A lone phenylalanine sits near the end of the C-terminal helix of this target, a chemokine interleukin-8-like domain-containing protein from Clupeocephala. It is the only aromatic residue on a surface that also takes in a β-strand and nearby loops. The binder was a nanobody, numbered here sequentially along its chain. All structures and outcomes were computed, and none was tested by experiment.

Target: MSLRSVGVELPCRCIETESKRIGRHIERVELIPANSHCEDTEIIATLKKTGQEVCLDPNAPWVKNMINHFIAK

Starting nanobody: QVQLVESGGGLVQAGGSLRLSCAASGRTSSIFIMGWFRQAPGKERESVAAIILGGGITHYADSVKGRFTISRDNSKNTVYLQMNSLKPEDTAVYYCAALTSREITLDDNTLYWGQGTQVTVSS

Computed backbone of the complex, before any changes:
């Protein structure tokens, strides 16, 4: 019988992640831990000049380095 | 809001191992990142390792890569730092830190800190 809103879980916010090293263009990032709707941890950056949001790969070394640099300050 | 208590420090010979623990209490559901920093006498505090909770994503300082491992126990709100192949230059007070803000900015991030645990590596 009825499926709970079948196969329609709210998806992850990110479909693809930025492949270019854009760390110097980033103003801030938002961390969205894995949850019942998205099993991936998502990192969403806001660009300095445009305010655009861009998804970053949490496993990319340059992303990890950038986040730790921000935190270590 | 959040309290962090480190344990596991002590005196160990070069080449030896230690495992540090950081137990979080309080409003722990708001913690997004936990990590370890260290400060040797006369030096600035430096990042050692960090873990993003909810995915197990880790980062290490170059000086400790391959020797130190950060891990967590979700059921106990506890983060560990396994330190292998210890060197005298690893001697420092090790601090646990937690970030509860979802946003990380260039300049102004508030971290919660533990009281620190001394690690001394003798030659």
């Amino acid at each position: 019988m009825s499926l709970r809103s079948v196969g329609v879980e709210l998806p992850c916010r990110c479909i693809e992640t930025e492949s270019k090293r854009i760390g110097r263009h980033i103003e801030r990032v938002e961390l969205i831990p894995a949850n019942s709707h998205c099993e991936d941890t998502e990192i969403i950056a806001t660009l300095k000049k445009t305010g655009q949001e861009v998804c970053l790969d949490p496993n990319a070394p340059w992303v990890k380095n950038m986040i730790n640099h921000f935190i270590a300050k | 809001q959040v309290q962090l208590v480190e344990s596991g420090g002590g005196l160990v010979q070069a080449g030896g191992s230690l495992r540090l623990s950081c137990a979080a209490s309080g409003r722990t559901s708001s913690i997004f990142i936990m990590g370890w920093f260290r400060q040797a006498p006369g030096k600035e505090r430096e990042s050692v390792a960090a873990i993003i909770l909810g995915g197990g994503i880790t980062h290490y300082a170059d000086s400790v890569k391959g020797r130190f491992t950060i891990s967590r126990d979700n059921s106990k709100n506890t983060v560990y730092l396994q330190m292998n192949s210890l060197k005298p230059e690893d001697t420092a007070v090790y601090y646990c830190a937690a970030l509860t803000s979802r946003e990380i900015t260039l300049d102004d991030n508030t971290l919660y800190w533990g009281q620190g645990t001394q690690v001394t590596v003798s030659s």

The starting design had no reliable predicted pose. Each variant was compared with its parent, the best design up to that point.

## Variant 1: I52V/L99Q

With I52V/L99Q, the binder underperformed the parent in predicted binding. The replacements shortened a CDR2 side chain and made a CDR3 side chain polar. Neither design docked convincingly, so contacts could not explain the difference, and the parent was kept.

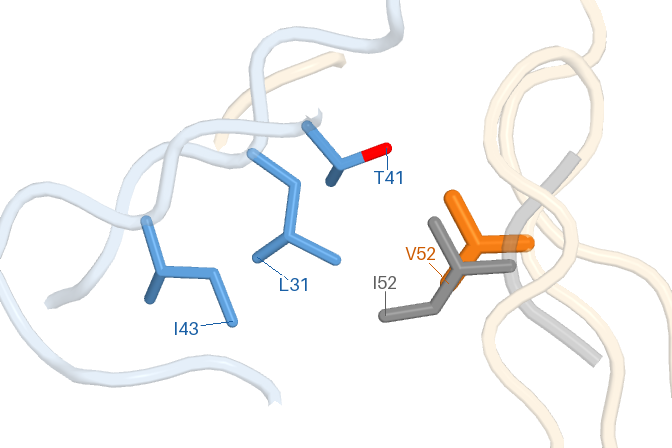
I52V near target L31, T41 and I43, with the old side chain gray, the new one orange and target residues blue. In every panel, a dashed line is a polar contact in that particular model; only those that persist from model to model count as bonds in the text.

## Variant 2: D108G

D108G proved a winner for predicted binding, by a wide margin. The binder now had a credible pose, although G108 in CDR3 made no consistent target contact. Removing a charge or freeing the backbone may have helped the loop settle. This variant became the parent.

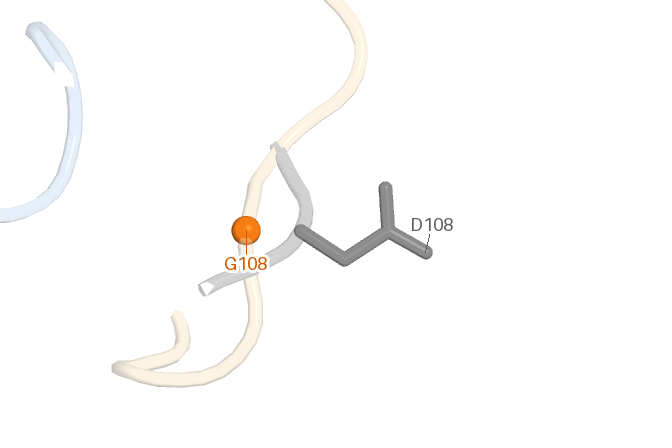
D108G, with no target residue close enough to be drawn.

## Variant 3: L99M

Introducing L99M lowered predicted binding. Both side chains packed from CDR3 against target I71. Elsewhere, binder F32 gained contact with target L31, while binder R102 lost its salt bridge to target E30. Branched leucine may have supported the loop better than flexible methionine, and it was retained.

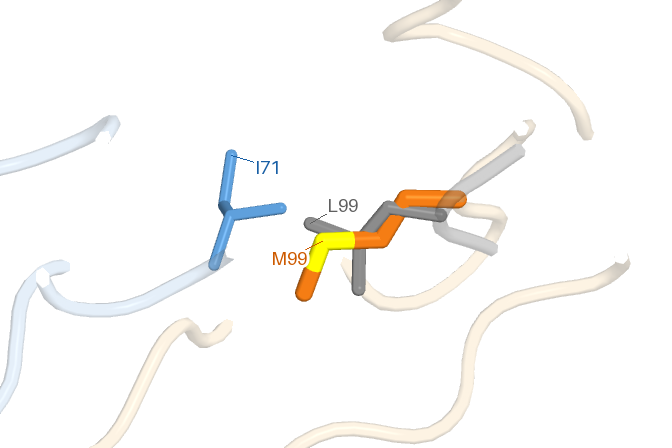
L99M beside target I71.

## Variant 4: G54S

G54S appeared to leave predicted affinity far lower. In the parent, the backbone of this CDR2 glycine hydrogen-bonded to target T41, whereas the variant had no dependable pose. The turn may need a backbone shape or close approach that suits glycine, so G54 stayed.

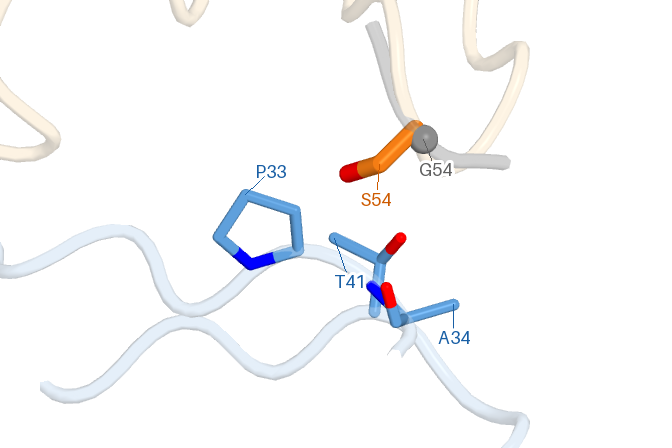
G54S laid onto the parent's pose, near target P33, A34 and T41.

## Variant 5: N109G

For predicted binding, N109G was strongly detrimental. The CDR3 asparagine had hydrogen-bonded to the backbone of target F70, and with glycine the pose became uncertain. Its amide probably anchored the loop at the end of the helix, where backbone groups lack helical partners. The parent stood.

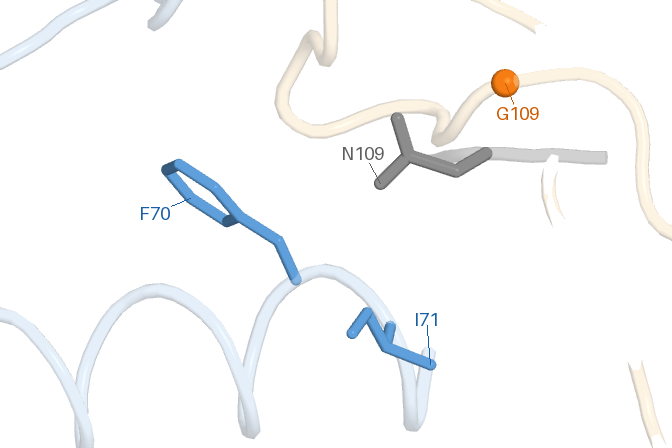
N109G near target F70 and I71.

## Variant 6: E103I

Against the parent, E103I was predicted to bind better. The CDR3 glutamate had packed against target R28 and formed a salt bridge with it. Isoleucine gave up the bridge but touched both R28 and E30. It plausibly suited their aliphatic stems while removing a negative charge near E30. E103I was carried forward.

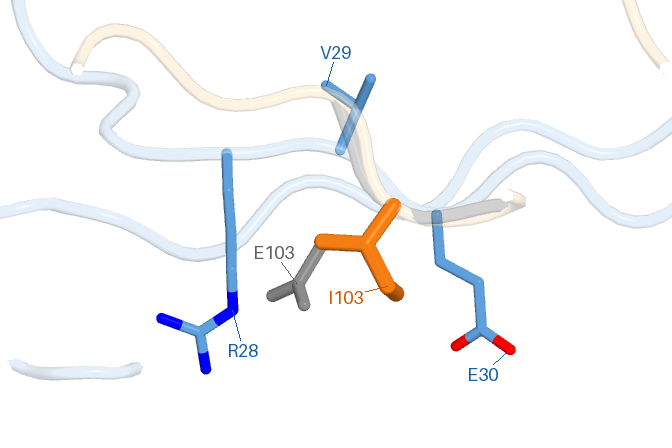
E103I beside target R28, V29 and E30.

## Variant 7: I57T

With I57T, the binder fell far short of the parent in modelled binding. The CDR2 isoleucine had rested on target T41, P58 and K64, while threonine only grazed P58, N59 and K64. The salt bridge from binder R102 to target E30 also disappeared. Threonine was probably too small and polar for this patch, and I57 remained.

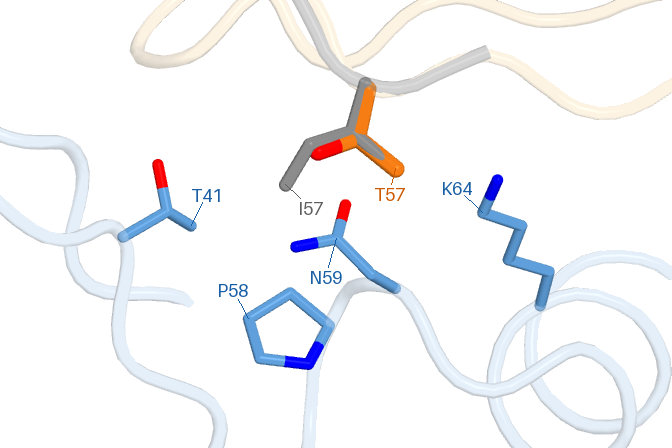
I57T among target T41, P58, N59 and K64.

## Variant 8: G55P/I57E

G55P/I57E came out a heavy loser for predicted binding. G55 had only brushed target T41, whereas I57 had packed against T41, P58 and K64. No convincing pose survived. Proline may have strained CDR2, or glutamate may have been ill suited to nonpolar packing. The effects could not be separated, and neither replacement was kept.

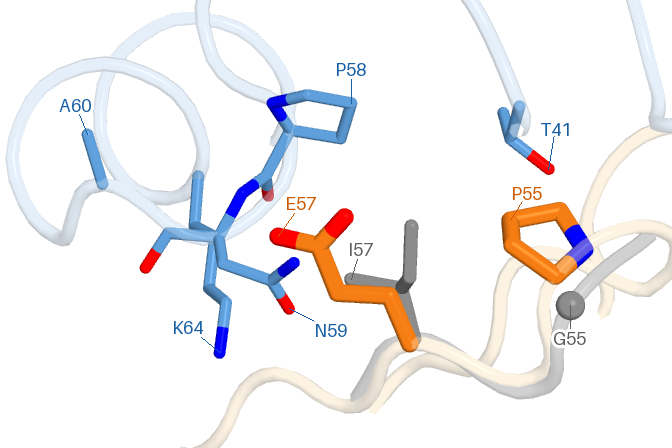
G55P/I57E laid onto the parent's pose, near target T41, P58, N59, A60 and K64.

## Variant 9: I33S/I57V

Introducing I33S/I57V sharply reduced predicted binding. Binder I33, in CDR1, had packed against target L31 and I71, and I57 against its usual patch. The variant no longer docked reliably. Both replacements removed hydrophobic bulk, so either might have been responsible. The parent was retained.

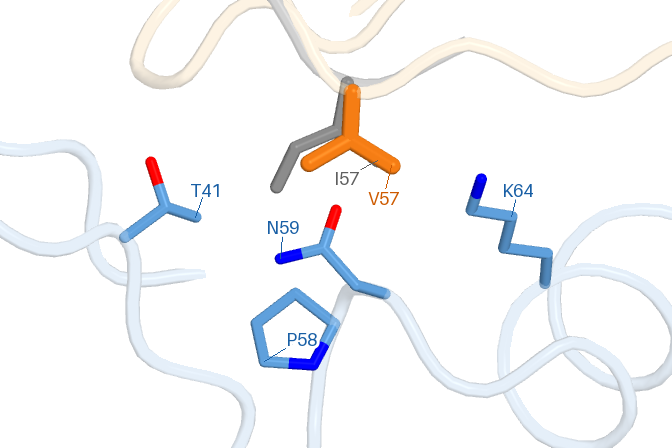
I57V laid onto the parent's pose, near target T41, P58, N59 and K64.

## Variant 10: F32Y/R102S

F32Y/R102S seemed to leave predicted affinity higher. Tyrosine in CDR1 packed against target P33, as phenylalanine had. Serine in CDR3 lost the salt bridge to target E30 but kept the backbone hydrogen bond with target L31. The bridge was evidently dispensable here, though the contacts did not explain the gain. Both replacements entered the parent.

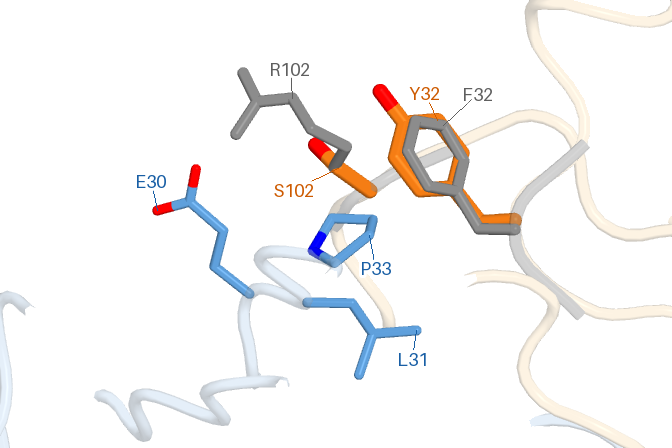
F32Y/R102S beside target E30, L31 and P33.

## Variant 11: I52M/S102K

For predicted binding, I52M/S102K was about neutral. Methionine reached target I43, whereas isoleucine had lightly touched L31 and T41. Lysine kept the backbone bond with target L31, packed against E30 and restored a salt bridge to it. Binder G54, however, lost its hydrogen bond to target T41. Gains and losses may have cancelled, and the parent was unchanged.

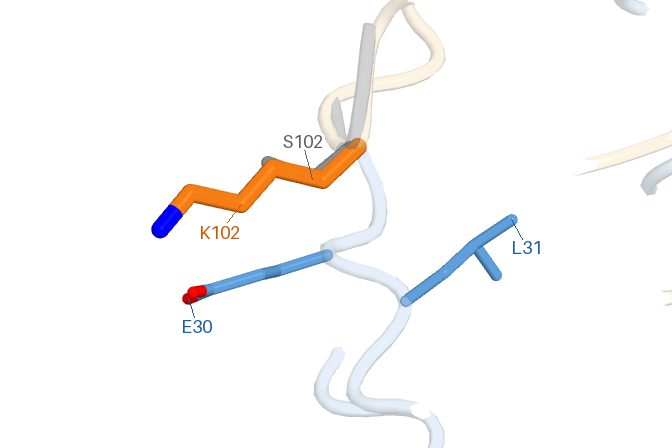
S102K beside target E30 and L31.

## Variant 12: I33P

Relative to the parent, I33P was predicted to be far worse. Proline still packed against target L31 and I71, but its neighbours rearranged. Binder I31 displaced Y32 as the contact for target P33, and binder L53 gained target L31 and T41. Binder G54 and I57 both lost their hold on T41. Proline probably distorted CDR1 and the adjacent CDR2, so isoleucine stayed.

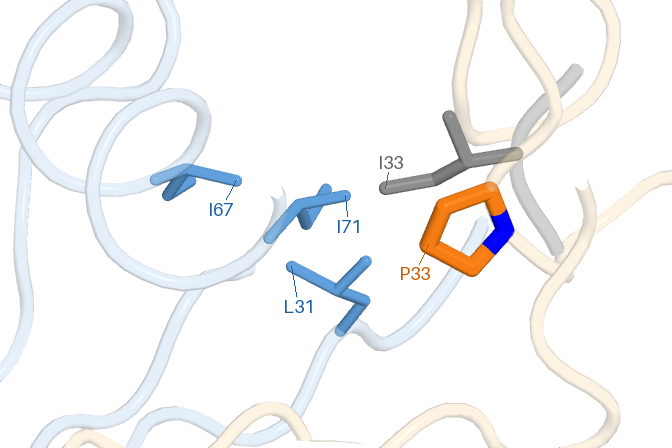
I33P near target L31, I67 and I71.

## Variant 13: I103L/L106F

With I103L/L106F, the binder outperformed the parent in predicted binding. In CDR3, L103 kept contact with target E30 but lost R28. F106 preserved the backbone bonds to target E27 and K73 and the packing on F70, and added packing on E27 and K48. The broader ring may have helped, but neither replacement was tested alone. Both were adopted.

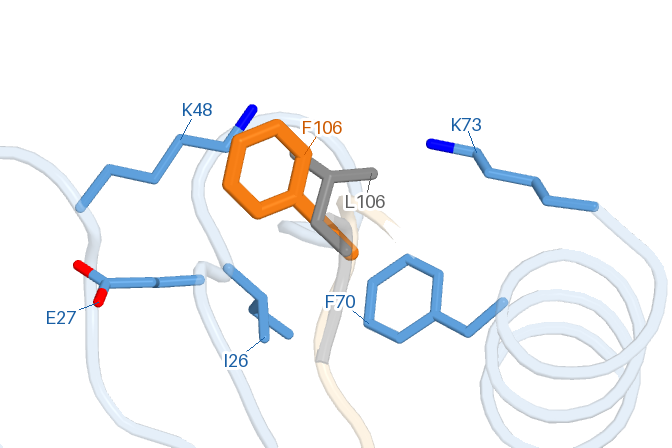
L106F among target I26, E27, K48, F70 and K73.

## Variant 14: I104H/F106L

I104H/F106L was a loser for predicted binding, and by a large margin. Binder I104 had paired its backbone with target V29 and packed against V29, F70 and I71. The variant lacked a trustworthy pose, so F106's contacts could not be followed either. Because leucine at 106 had been tolerated earlier, polar histidine in a hydrophobic cluster was the likelier cause. The parent was kept.

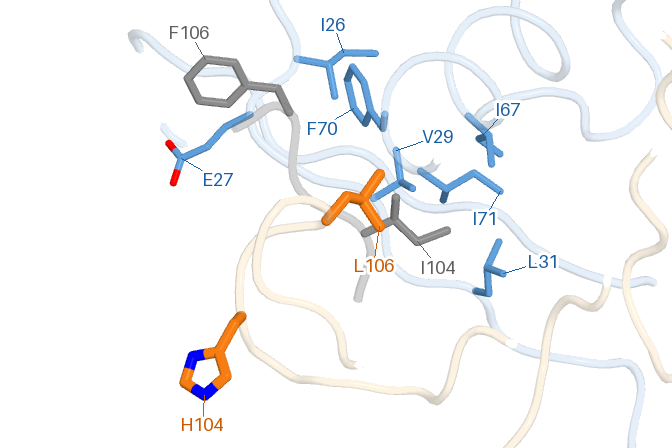
I104H/F106L laid onto the parent's pose, near target I26, E27, V29, L31, I67, F70 and I71.

## Variant 15: L111Y

Introducing L111Y greatly weakened predicted binding. The CDR3 leucine had packed against target I71, whereas tyrosine hydrogen-bonded to its backbone. Binder S47, A50 and H59 gained packing on target A72, I71 and I67, respectively. Meanwhile, S47 lost its hydrogen bond to target N68, and binder I57 and T58 released target K64. The larger ring apparently shifted the binder along the helix, and L111 was retained.

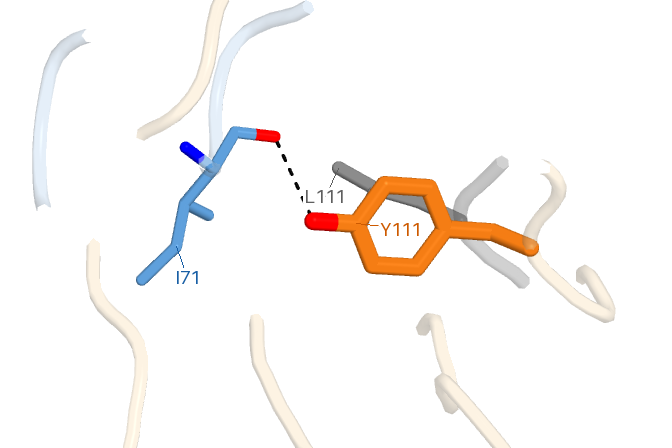
L111Y beside target I71.

## Variant 16: F106P

F106P appeared to leave predicted affinity about where it was. Proline still packed against target E27 and F70 and kept the backbone bond to K73. It lost contact with K48 and, having no amide hydrogen, the backbone bond with E27. Binder T105 also left target R28. Proline's rigidity may have compensated, and an aromatic ring was evidently not essential here. The parent stood.

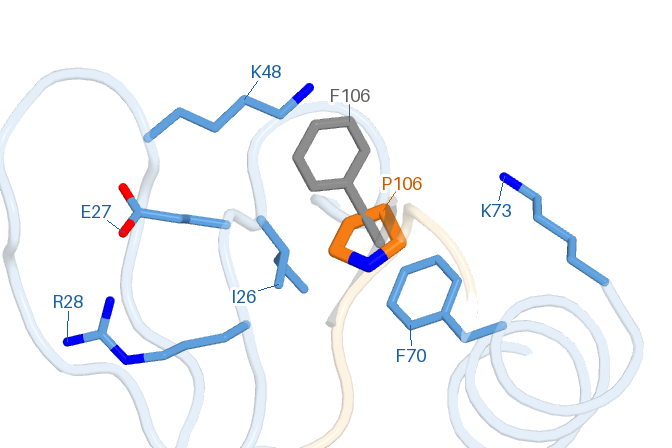
F106P among target I26, E27, R28, K48, F70 and K73.

## The resulting design

Variant 13 was the best overall, differing from the start by F32Y/R102S/E103L/L106F/D108G. It had a confident modelled interface and far better predicted binding than the starting nanobody.

Final nanobody: QVQLVESGGGLVQAGGSLRLSCAASGRTSSIYIMGWFRQAPGKERESVAAIILGGGITHYADSVKGRFTISRDNSKNTVYLQMNSLKPEDTAVYYCAALTSSLITFDGNTLYWGQGTQVTVSS

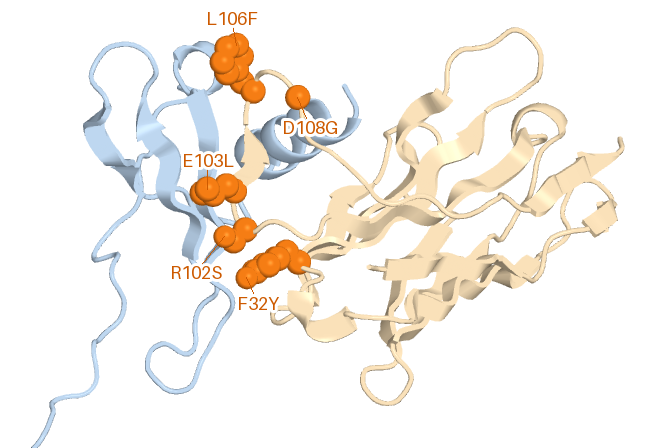
The final complex, with the target pale blue, the binder pale orange and side chains that differ from the start as orange spheres.

The predictions favored a CDR3 lying along the target's strand, with binder positions 102, 104 and 106 pairing through their backbones with target L31, V29 and E27. Position 103 did better with an aliphatic side chain than with glutamate, and 102 needed no salt bridge. Position 106 accommodated leucine, phenylalanine or proline.

Aliphatic residues carried the hydrophobic centre: binder I104 against target V29, F70 and I71, L111 against I71, and I33 against L31, with Y32 adding a ring against target P33. Binder I57 provided a second nonpolar anchor on target T41, P58 and K64. Along the helix, binder S47, T58, H59 and N109 supplied hydrogen bonds to target N68, K64, N65 and F70, respectively, while framework F37 packed against target A72.

The predictions also favored glycine at binder positions 54 and 108, leucine at 99 and asparagine at 109. They argued against proline at 33, tyrosine at 111, a small polar residue at 57 and, less certainly, histidine at 104. New contacts brought no predicted benefit when they came with the loss of CDR2's hold on target T41 or K64.